Interviewer: What is the target, and where is its site?

Designer: It is glutaredoxin, a small redox protein. An antibody Fv is modelled against a surface of helices, strands and a loop that mixes acidic and hydrophobic side chains. Every structure here is computed, and every binding outcome is a prediction drawn from the modelled interface, with nothing measured.

Interviewer: The target sequence is: MDMSIEEFIANEVKSNDVVLFMKGTPQFPQCGFSGQVVQILDHLGVGYKGLNVLESAELRNGIKTFSNWPTIPQLYVKGEFVGGCDIVREMFQAGELQQLLSEKGVAVAA

The starting binder is: VH: QVQLVQSGAEVKKPGASVKVSCKAFGYTFTNHLIHWVRQAPGQGLEWVGWIYPKFGVTRYAQKFQGRVTMTRDTSISTAYMELSRLRSDDTAVYYCARYINGDGTGLASWGQGTMVTVSS VL: DIQMTQSPSSVSASVGDRVTIACQASQYIEDVLNWYQQRPGKAPQLLIYAADTLHSGVPSRFSGSGSGTDFTLTINSLQPEDFATYYCQQAGERPLTFGGGTKLEIK

Co-folded model of the target and the binder:
Amino acid sequence: MDMSIEEFIANEVKSNDVVLFMKGTPQFPQCGFSGQVVQILDHLGVGYKGLNVLESAELRNGIKTFSNWPTIPQLYVKGEFVGGCDIVREMFQAGELQQLLSEKGVAVAA
Amino acid sequence: QVQLVQSGAEVKKPGASVKVSCKAFGYTFTNHLIHWVRQAPGQGLEWVGWIYPKFGVTRYAQKFQGRVTMTRDTSISTAYMELSRLRSDDTAVYYCARYINGDGTGLASWGQGTMVTVSS
Amino acid sequence: DIQMTQSPSSVSASVGDRVTIACQASQYIEDVLNWYQQRPGKAPQLLIYAADTLHSGVPSRFSGSGSGTDFTLTINSLQPEDFATYYCQQAGERPLTFGGGTKLEIK
Repeated sequence: MDMSIEEFIANEVKSNDVVLFMKGTPQFPQCGFSGQVVQILDHLGVGYKGLNVLESAELRNGIKTFSNWPTIPQLYVKGEFVGGCDIVREMFQAGELQQLLSEKGVAVAA
Repeated sequence: QVQLVQSGAEVKKPGASVKVSCKAFGYTFTNHLIHWVRQAPGQGLEWVGWIYPKFGVTRYAQKFQGRVTMTRDTSISTAYMELSRLRSDDTAVYYCARYINGDGTGLASWGQGTMVTVSS
Repeated sequence: DIQMTQSPSSVSASVGDRVTIACQASQYIEDVLNWYQQRPGKAPQLLIYAADTLHSGVPSRFSGSGSGTDFTLTINSLQPEDFATYYCQQAGERPLTFGGGTKLEIK
């Protein structure tokens, strides 16, 4: 292989402002946790890239090692791991996610 | 292996403050919640609050709001809980514990506990 | 706040017995219910999360069941090391709350 899974993940989170590693796709989430994060991002009008870990066992296992976070979904903003569903939801409900996105200069649909 | 190591026992007078530390080993400290749970002698477990070290975000049980402050120092992988205006019913063992969010895995790793005794 | 009611508060049993501990939430929490074991003088240890999923390294004699408001922990064929206090805990909303505990003692 020309690129390790760790290099692939690093490139994805670096080259996209917002990346969501999830079960399923943004159009068809395949677990409730992934669906909740999609709903939050859609509500905020945030552009993001959804990566479906169910399409690749290598990706599914690799992302857990990359973040040292054992579960899916995983949200990345400007290359930084933010958290899984529970943290993203808590921060959204308190306005803290919105503040983080603003501080990092993330473009939103206006 | 994940390990949480807490500061030693404290004896305090009513009205004082106590600050308990919790040093983390064996994982990415900033990526996981640290919860604080206390247990009065002979009693059950009571949740105090949590901190997310990456952003310093905190949540406290209403009972402790205004008296507890949770902080962290990411450079030494250490979380802190400070409880002020101590009274005798704050006497308890205080635990830190790591919670892994996303799939509800519970409080999987616990510190050894810090006994805080409040007596006049 | 969600109140967690555990029963019984204590139980005496012999090695080899089967024990069931009940936990009831004051409102619906789906399956966001965890069980912990605490041996005397030690910190609690996670046994079961999400009502019925065994934490890594937990012996298969432990099982959990239930959803909504009514949950049980079952210990089949008790071993000497199982004599401890057991706590349920909901994580469906803040504040996280624990049951009052069930002390399991040697008969």

How do we tell their residues apart?

Designer: H: and L: mark the binder's heavy and light chains, and target residues have no prefix. Numbering is sequential along each chain. Each variant is compared with the parent sequence, the best design so far.

Interviewer: Briefly: H:T28R, H:R59K and H:N101H together, and binding?

Designer: They impair it, by prediction. In the parent sequence, H:Thr28 hydrogen-bonds to Asn68, H:Arg59 forms salt bridges with Glu90 and Glu96, and H:Asn101 lies against Trp69, Asp86 and Ile87. The variant cannot be placed reliably on the target, so contacts cannot explain the decline.

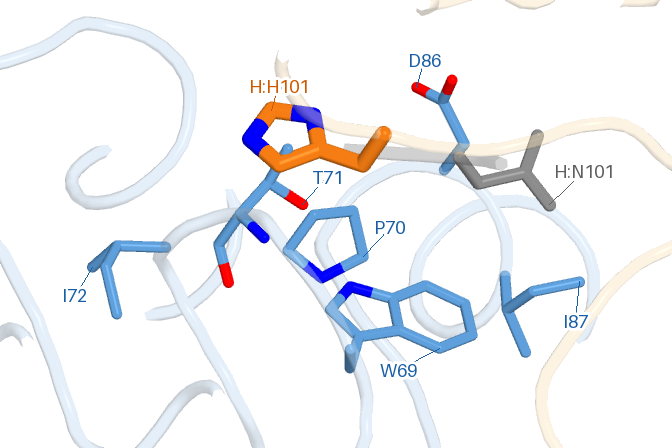
H:N101H, overlaid on the parent's pose, has its old side chain in gray and its new one in orange, with target residues including Trp69, Asp86 and Ile87 in blue. Throughout, dashed lines are the polar contacts of just the one model drawn; the description keeps to bonds found in a majority of the models.

Interviewer: Up, down, or flat: binding after H:Y99R?

Designer: Far up in the prediction, and the mutation is kept. In CDR-H3, H:Tyr99 only grazes Asp86, whereas arginine forms a salt bridge with it. That charge pairing plausibly drives the gain, although contacts also shift elsewhere: CDR-H3 adds hydrogen bonds to Asn68 and Thr71, while CDR-H1 loses bonds to Ser67 and Asn68.

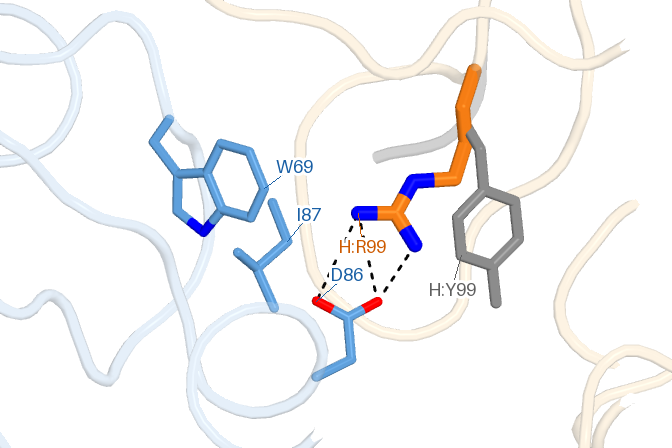
H:Y99R is shown with Trp69, Asp86 and Ile87.

Interviewer: Could H:N101G cost the binder some of its grip?

Designer: No, the predicted grip tightens, and glycine joins the parent sequence. H:Asn101 bonds to the Asn68 backbone and rests on Trp69, while glycine just brushes Trp69, Pro70 and Thr71. However, H:Asn31 and H:His32 gain hydrogen bonds to the backbones of Ser67 and Asn68. Removing the side chain may let CDR-H1 settle closer.

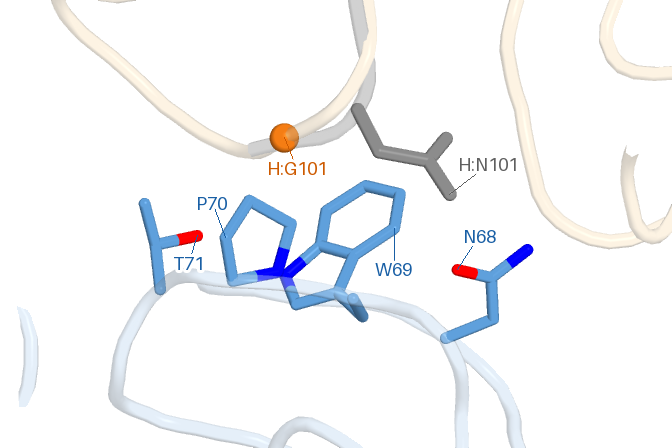
H:N101G is shown with Asn68, Trp69, Pro70 and Thr71.

Interviewer: True or false: L:R94S makes this a weaker binder.

Designer: True, it is predicted to weaken, so arginine stays. L:Arg94 in CDR-L3 leans on Glu90 and forms a salt bridge with it. Serine makes no lasting contact, probably because it is short and uncharged.

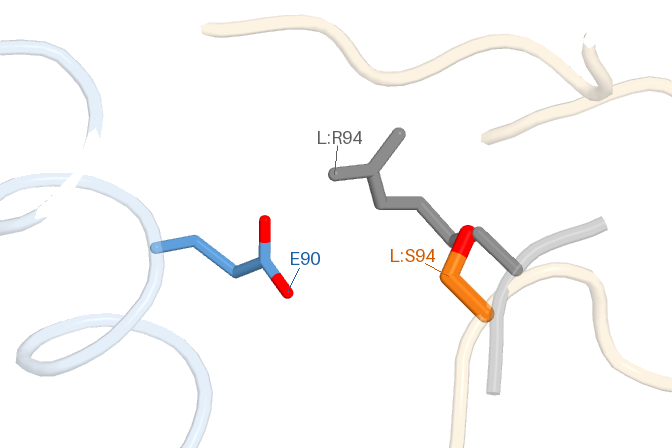
L:R94S is shown with Glu90.

Interviewer: Briefly: H:I100F and binding?

Designer: No real effect is predicted, and isoleucine stays. H:Ile100 in CDR-H3 skims Trp69 and Pro70, while phenylalanine sits more fully against Pro70. Aromatic rings often pair well with proline, but here the extra contact brings no evident benefit.

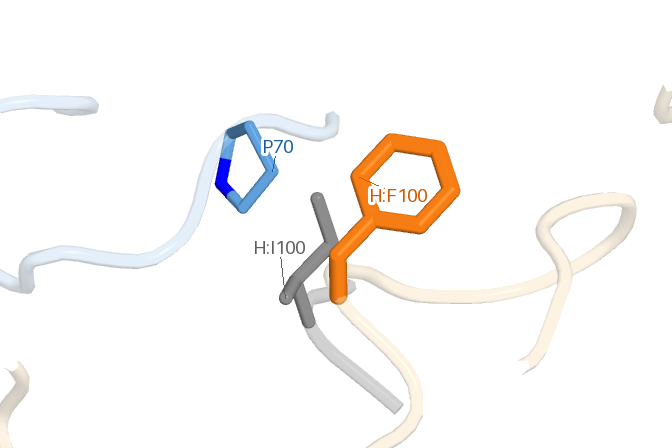
H:I100F is shown with Pro70.

Interviewer: Up, down, or flat after H:Y27T, H:F55Y and H:G101I?

Designer: Far down, as modelled. Position H:27 remains marginal to Asn68. In CDR-H2, H:Tyr55 keeps phenylalanine's contacts with Val82, Met91 and Leu100 and adds a hydrogen bond to Glu80, which loses its salt bridge to H:Lys54. H:Ile101 scarcely reaches Pro70, and H:Gly102 loses its backbone bond to Thr71. Replacing glycine may disturb the loop, but no mutation is isolated here.

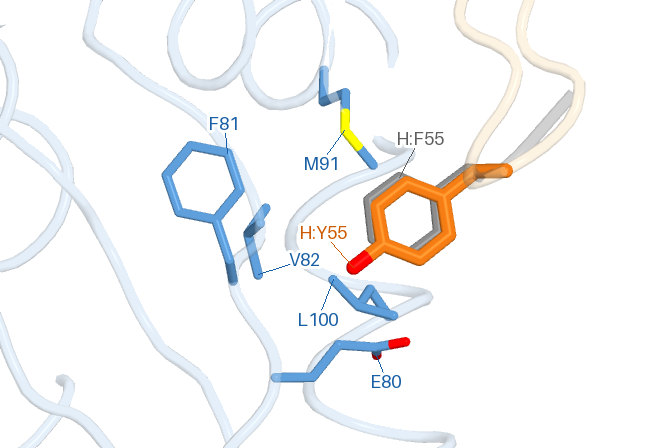
H:F55Y is shown with Glu80, Val82, Met91 and Leu100.

Interviewer: Could H:W50Y, H:V57Y and H:R99D cost some grip?

Designer: Yes, the computed grip loosens greatly. In CDR-H2, H:Tyr50 keeps tryptophan's contact with Glu90 and adds a hydrogen bond, while H:Tyr57 reaches Met91 as well as valine's partner, Glu96. But H:Asp99 loses the salt bridge to Asp86 and has no stable partner. Repulsion between the acids is a reasonable suspect, though the tyrosines may contribute.

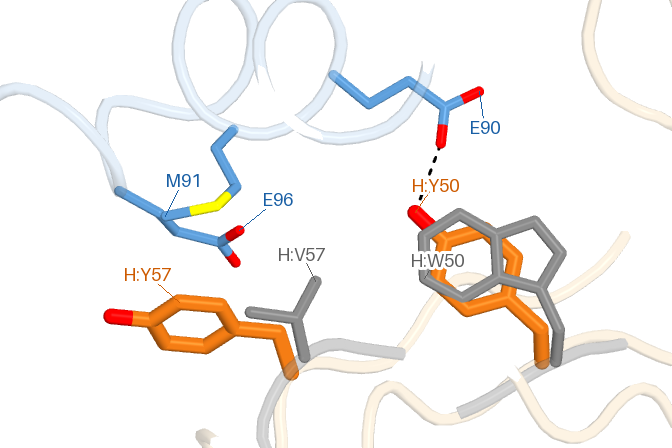
H:V57Y and H:W50Y are shown with Glu90, Met91 and Glu96.

Interviewer: True or false: H:V57R weakens binding.

Designer: True, predicted binding becomes far weaker. H:Val57 rests against Glu96, and arginine keeps that contact while adding a salt bridge, so the contacts do not explain the loss. Perhaps a long cation fits poorly near H:Arg59, which already pairs with Glu96.

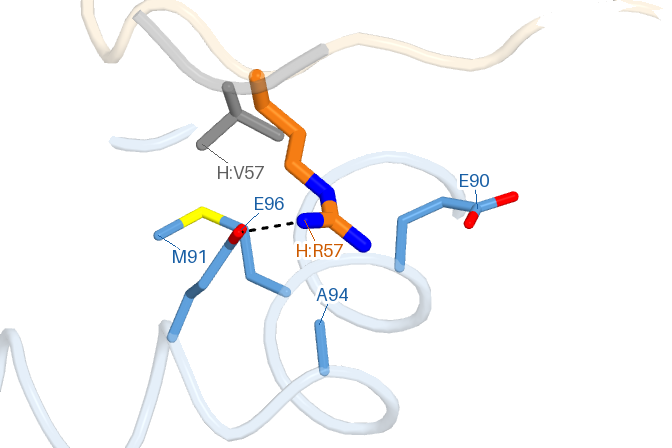
H:V57R is shown with Glu90, Met91, Ala94 and Glu96.

Interviewer: Briefly: H:N31A, H:R59I and H:D103W, and binding?

Designer: They impair it severely in the prediction. H:Ala31 gives up asparagine's bond to the Ser67 backbone and its contact with Phe81. H:Ile59 still touches Glu90, but lacks arginine's hydrogen bond and salt bridges. H:Trp103 leaves Phe33 and replaces a like-charge approach to Asp86 with a hydrogen bond. The lost polar contacts may outweigh that relief, though the effects cannot be separated.

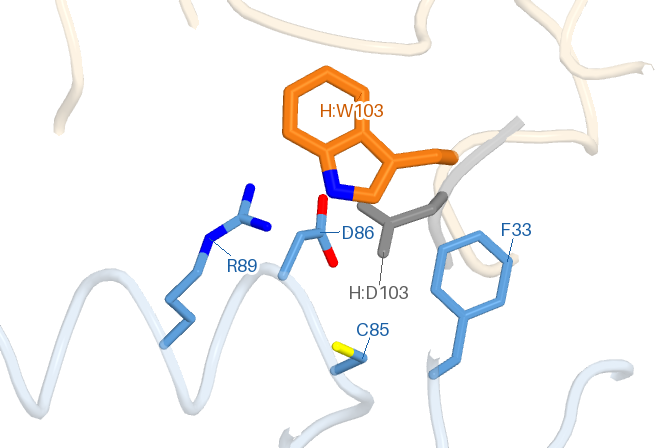
H:D103W is shown with Phe33, Cys85, Asp86 and Arg89.

Interviewer: Up, down, or flat: binding after H:V57N?

Designer: Flat, by prediction, so valine remains. Asparagine lies against Glu96 as valine does and adds a hydrogen bond, while H:Thr28 gains contact with Asn68. The new bond may only repay the cost of taking polar groups out of water.

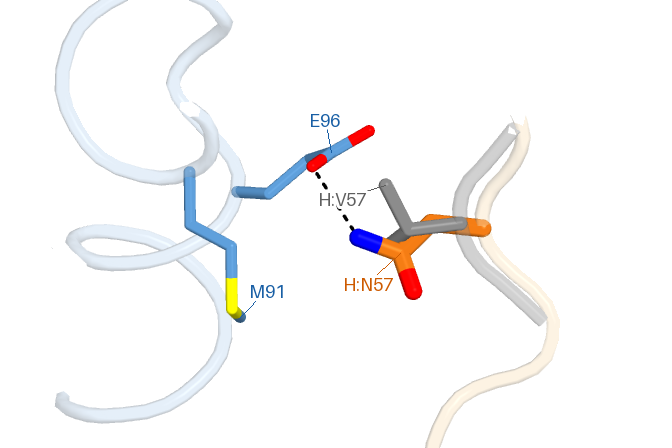
H:V57N is shown with Met91 and Glu96.

Interviewer: Could H:N31V, H:W50M and H:F55R loosen the grip?

Designer: Yes, the modelled grip loosens sharply. H:Val31 loses asparagine's contacts with Ser67 and Phe81, while H:Met50 stays against Glu90. H:Arg55 gains a salt bridge to Glu80 but drops phenylalanine's contact with Leu100. H:His32 and H:Tyr52 also lose their bonds to the target backbone, suggesting that the combination unseats both CDR-H1 and CDR-H2.

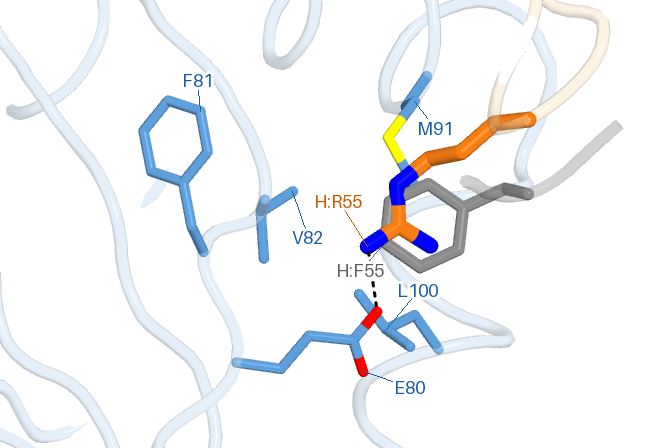
H:F55R is shown with Glu80, Val82, Met91 and Leu100.

Interviewer: True or false: H:F55M, H:R59L and H:G102H make a weaker binder.

Designer: True, it is expected to be much weaker. The mutations replace the ring lying on Val82, Met91 and Leu100, the arginine pairing with Glu90 and Glu96, and a glycine whose backbone bonds to Thr71. The variant's placement is too uncertain to reveal new contacts or a cause.

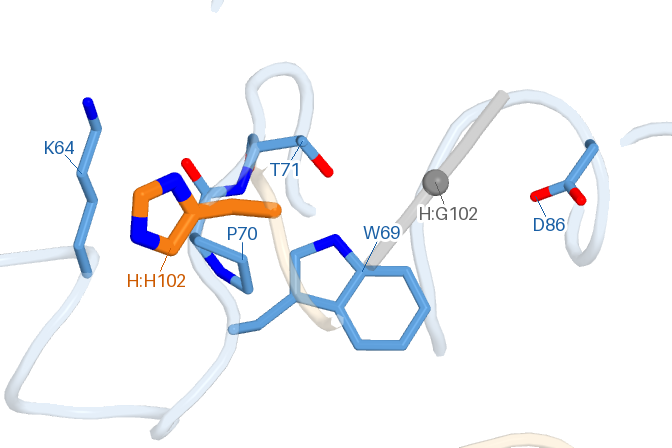
H:G102H, overlaid on the parent's pose, is shown with Trp69, Pro70, Thr71 and Asp86.

Interviewer: Briefly: H:F55Y, H:V57I and H:R99H, and binding?

Designer: They improve predicted binding, and all three enter the parent sequence. H:Tyr55 keeps Met91 and Leu100, leaves Val82 and hydrogen-bonds to Glu80, which loses its salt bridge to H:Lys54. H:Ile57 adds Met91 to valine's contact with Glu96. H:His99 gives up the salt bridge and only grazes Asp86, but the H:Gly102 backbone switches its bond from Thr71 to Asp86. Better CDR-H2 packing and that switch may compensate, though the credit belongs to the set.

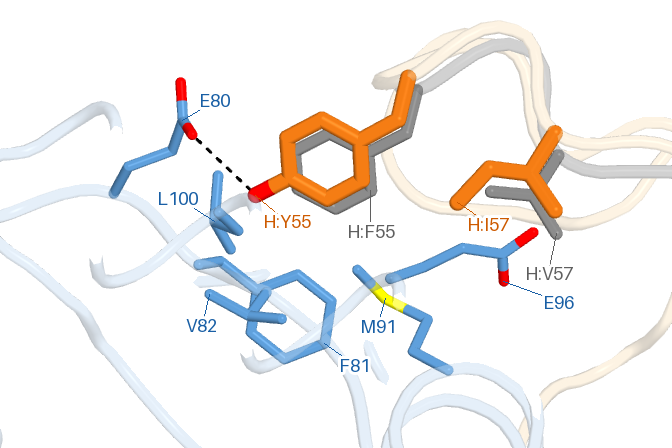
H:F55Y and H:V57I are shown with Glu80, Met91, Glu96 and Leu100.

Interviewer: Up, down, or flat: binding after H:H99Y?

Designer: Down, as computed, so histidine stays. Both rings only brush Asp86, and H:Thr28 loses its backbone bond to Asn68. The local contacts say little about why, but tyrosine now trails both arginine and histidine in direct comparisons, suggesting that it suits this spot less well.

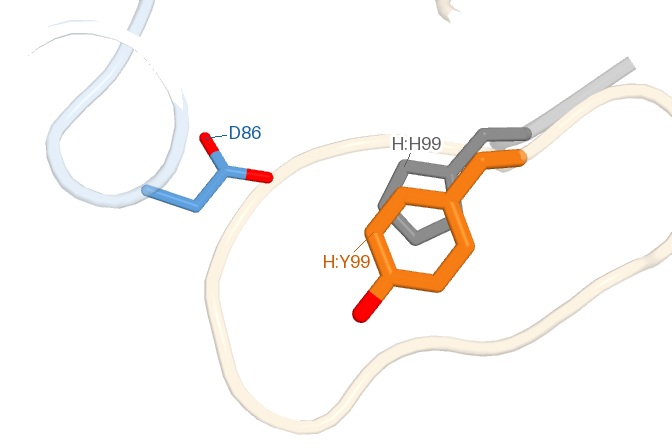
H:H99Y is shown with Asp86.

Interviewer: Could H:G101E cost the binder some grip?

Designer: Yes, the predicted grip loosens a great deal. Glutamate presses on Pro70 where glycine hardly reaches, and the H:Gly104 backbone bonds to Asp86 in place of H:Gly102. Meanwhile, H:Asp103 loses its salt bridge to Arg89, and H:Thr28 its bond to Asn68. Added bulk or charge seems to rearrange CDR-H3, consistent with glycine also outperforming asparagine.

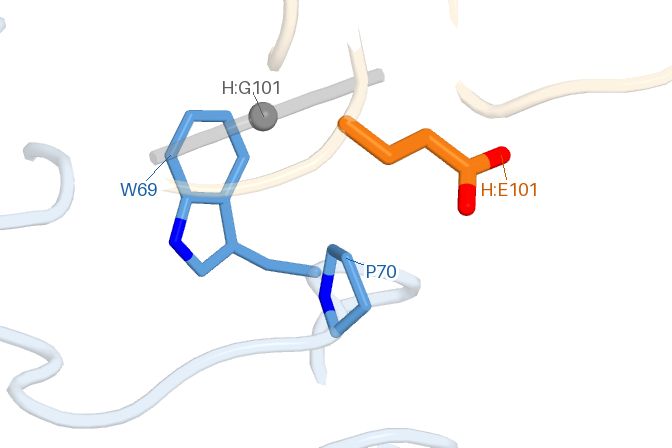
H:G101E is shown with Trp69 and Pro70.

Interviewer: Which design comes out best overall?

Designer: The one carrying H:F55Y, H:V57I, H:Y99H and H:N101G relative to the start. It is predicted to bind far better than the starting design, and its interface is modelled with confidence.

Its sequence is: VH: QVQLVQSGAEVKKPGASVKVSCKAFGYTFTNHLIHWVRQAPGQGLEWVGWIYPKYGITRYAQKFQGRVTMTRDTSISTAYMELSRLRSDDTAVYYCARHIGGDGTGLASWGQGTMVTVSS VL: DIQMTQSPSSVSASVGDRVTIACQASQYIEDVLNWYQQRPGKAPQLLIYAADTLHSGVPSRFSGSGSGTDFTLTINSLQPEDFATYYCQQAGERPLTFGGGTKLEIK

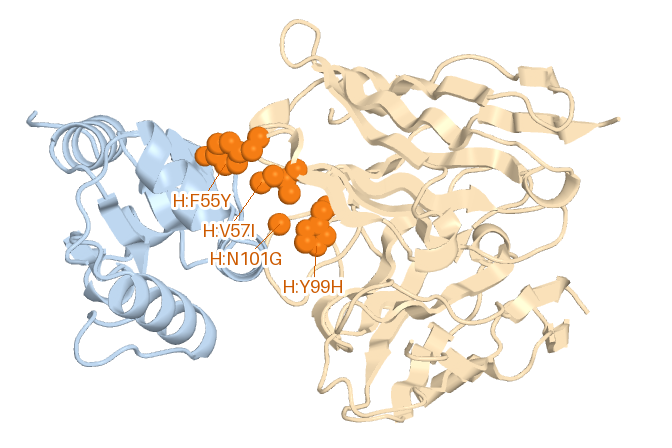
The whole final complex shows the target in pale blue and the binder in pale orange, with side chains that differ from the start as orange spheres.

Interviewer: What does this target want from a binder?

Designer: The predictions favor arginines facing its helical glutamates: L:Arg94 at Glu90, and H:Arg59 at Glu90 and Glu96, although H:59 changes only in combinations. Nearby, they favor an aromatic ring at H:55 over Met91 and Leu100, and a compact, neutral side chain at H:57. H:Asn31, H:His32, H:Tyr52 and H:Lys54 supply hydrogen bonds to the target backbone, while H:Leu33 and H:Trp50 cover Ile87 and Glu90.

In CDR-H3, they favor glycine at H:101 beside Trp69 and Pro70, and arginine or histidine at H:99 near Asp86, with histidine seen only alongside H:Tyr55 and H:Ile57. They argue against tyrosine and probably aspartate at H:99, larger residues at H:101, serine at L:94 and arginine at H:57, where even an added salt bridge comes with much weaker predicted binding.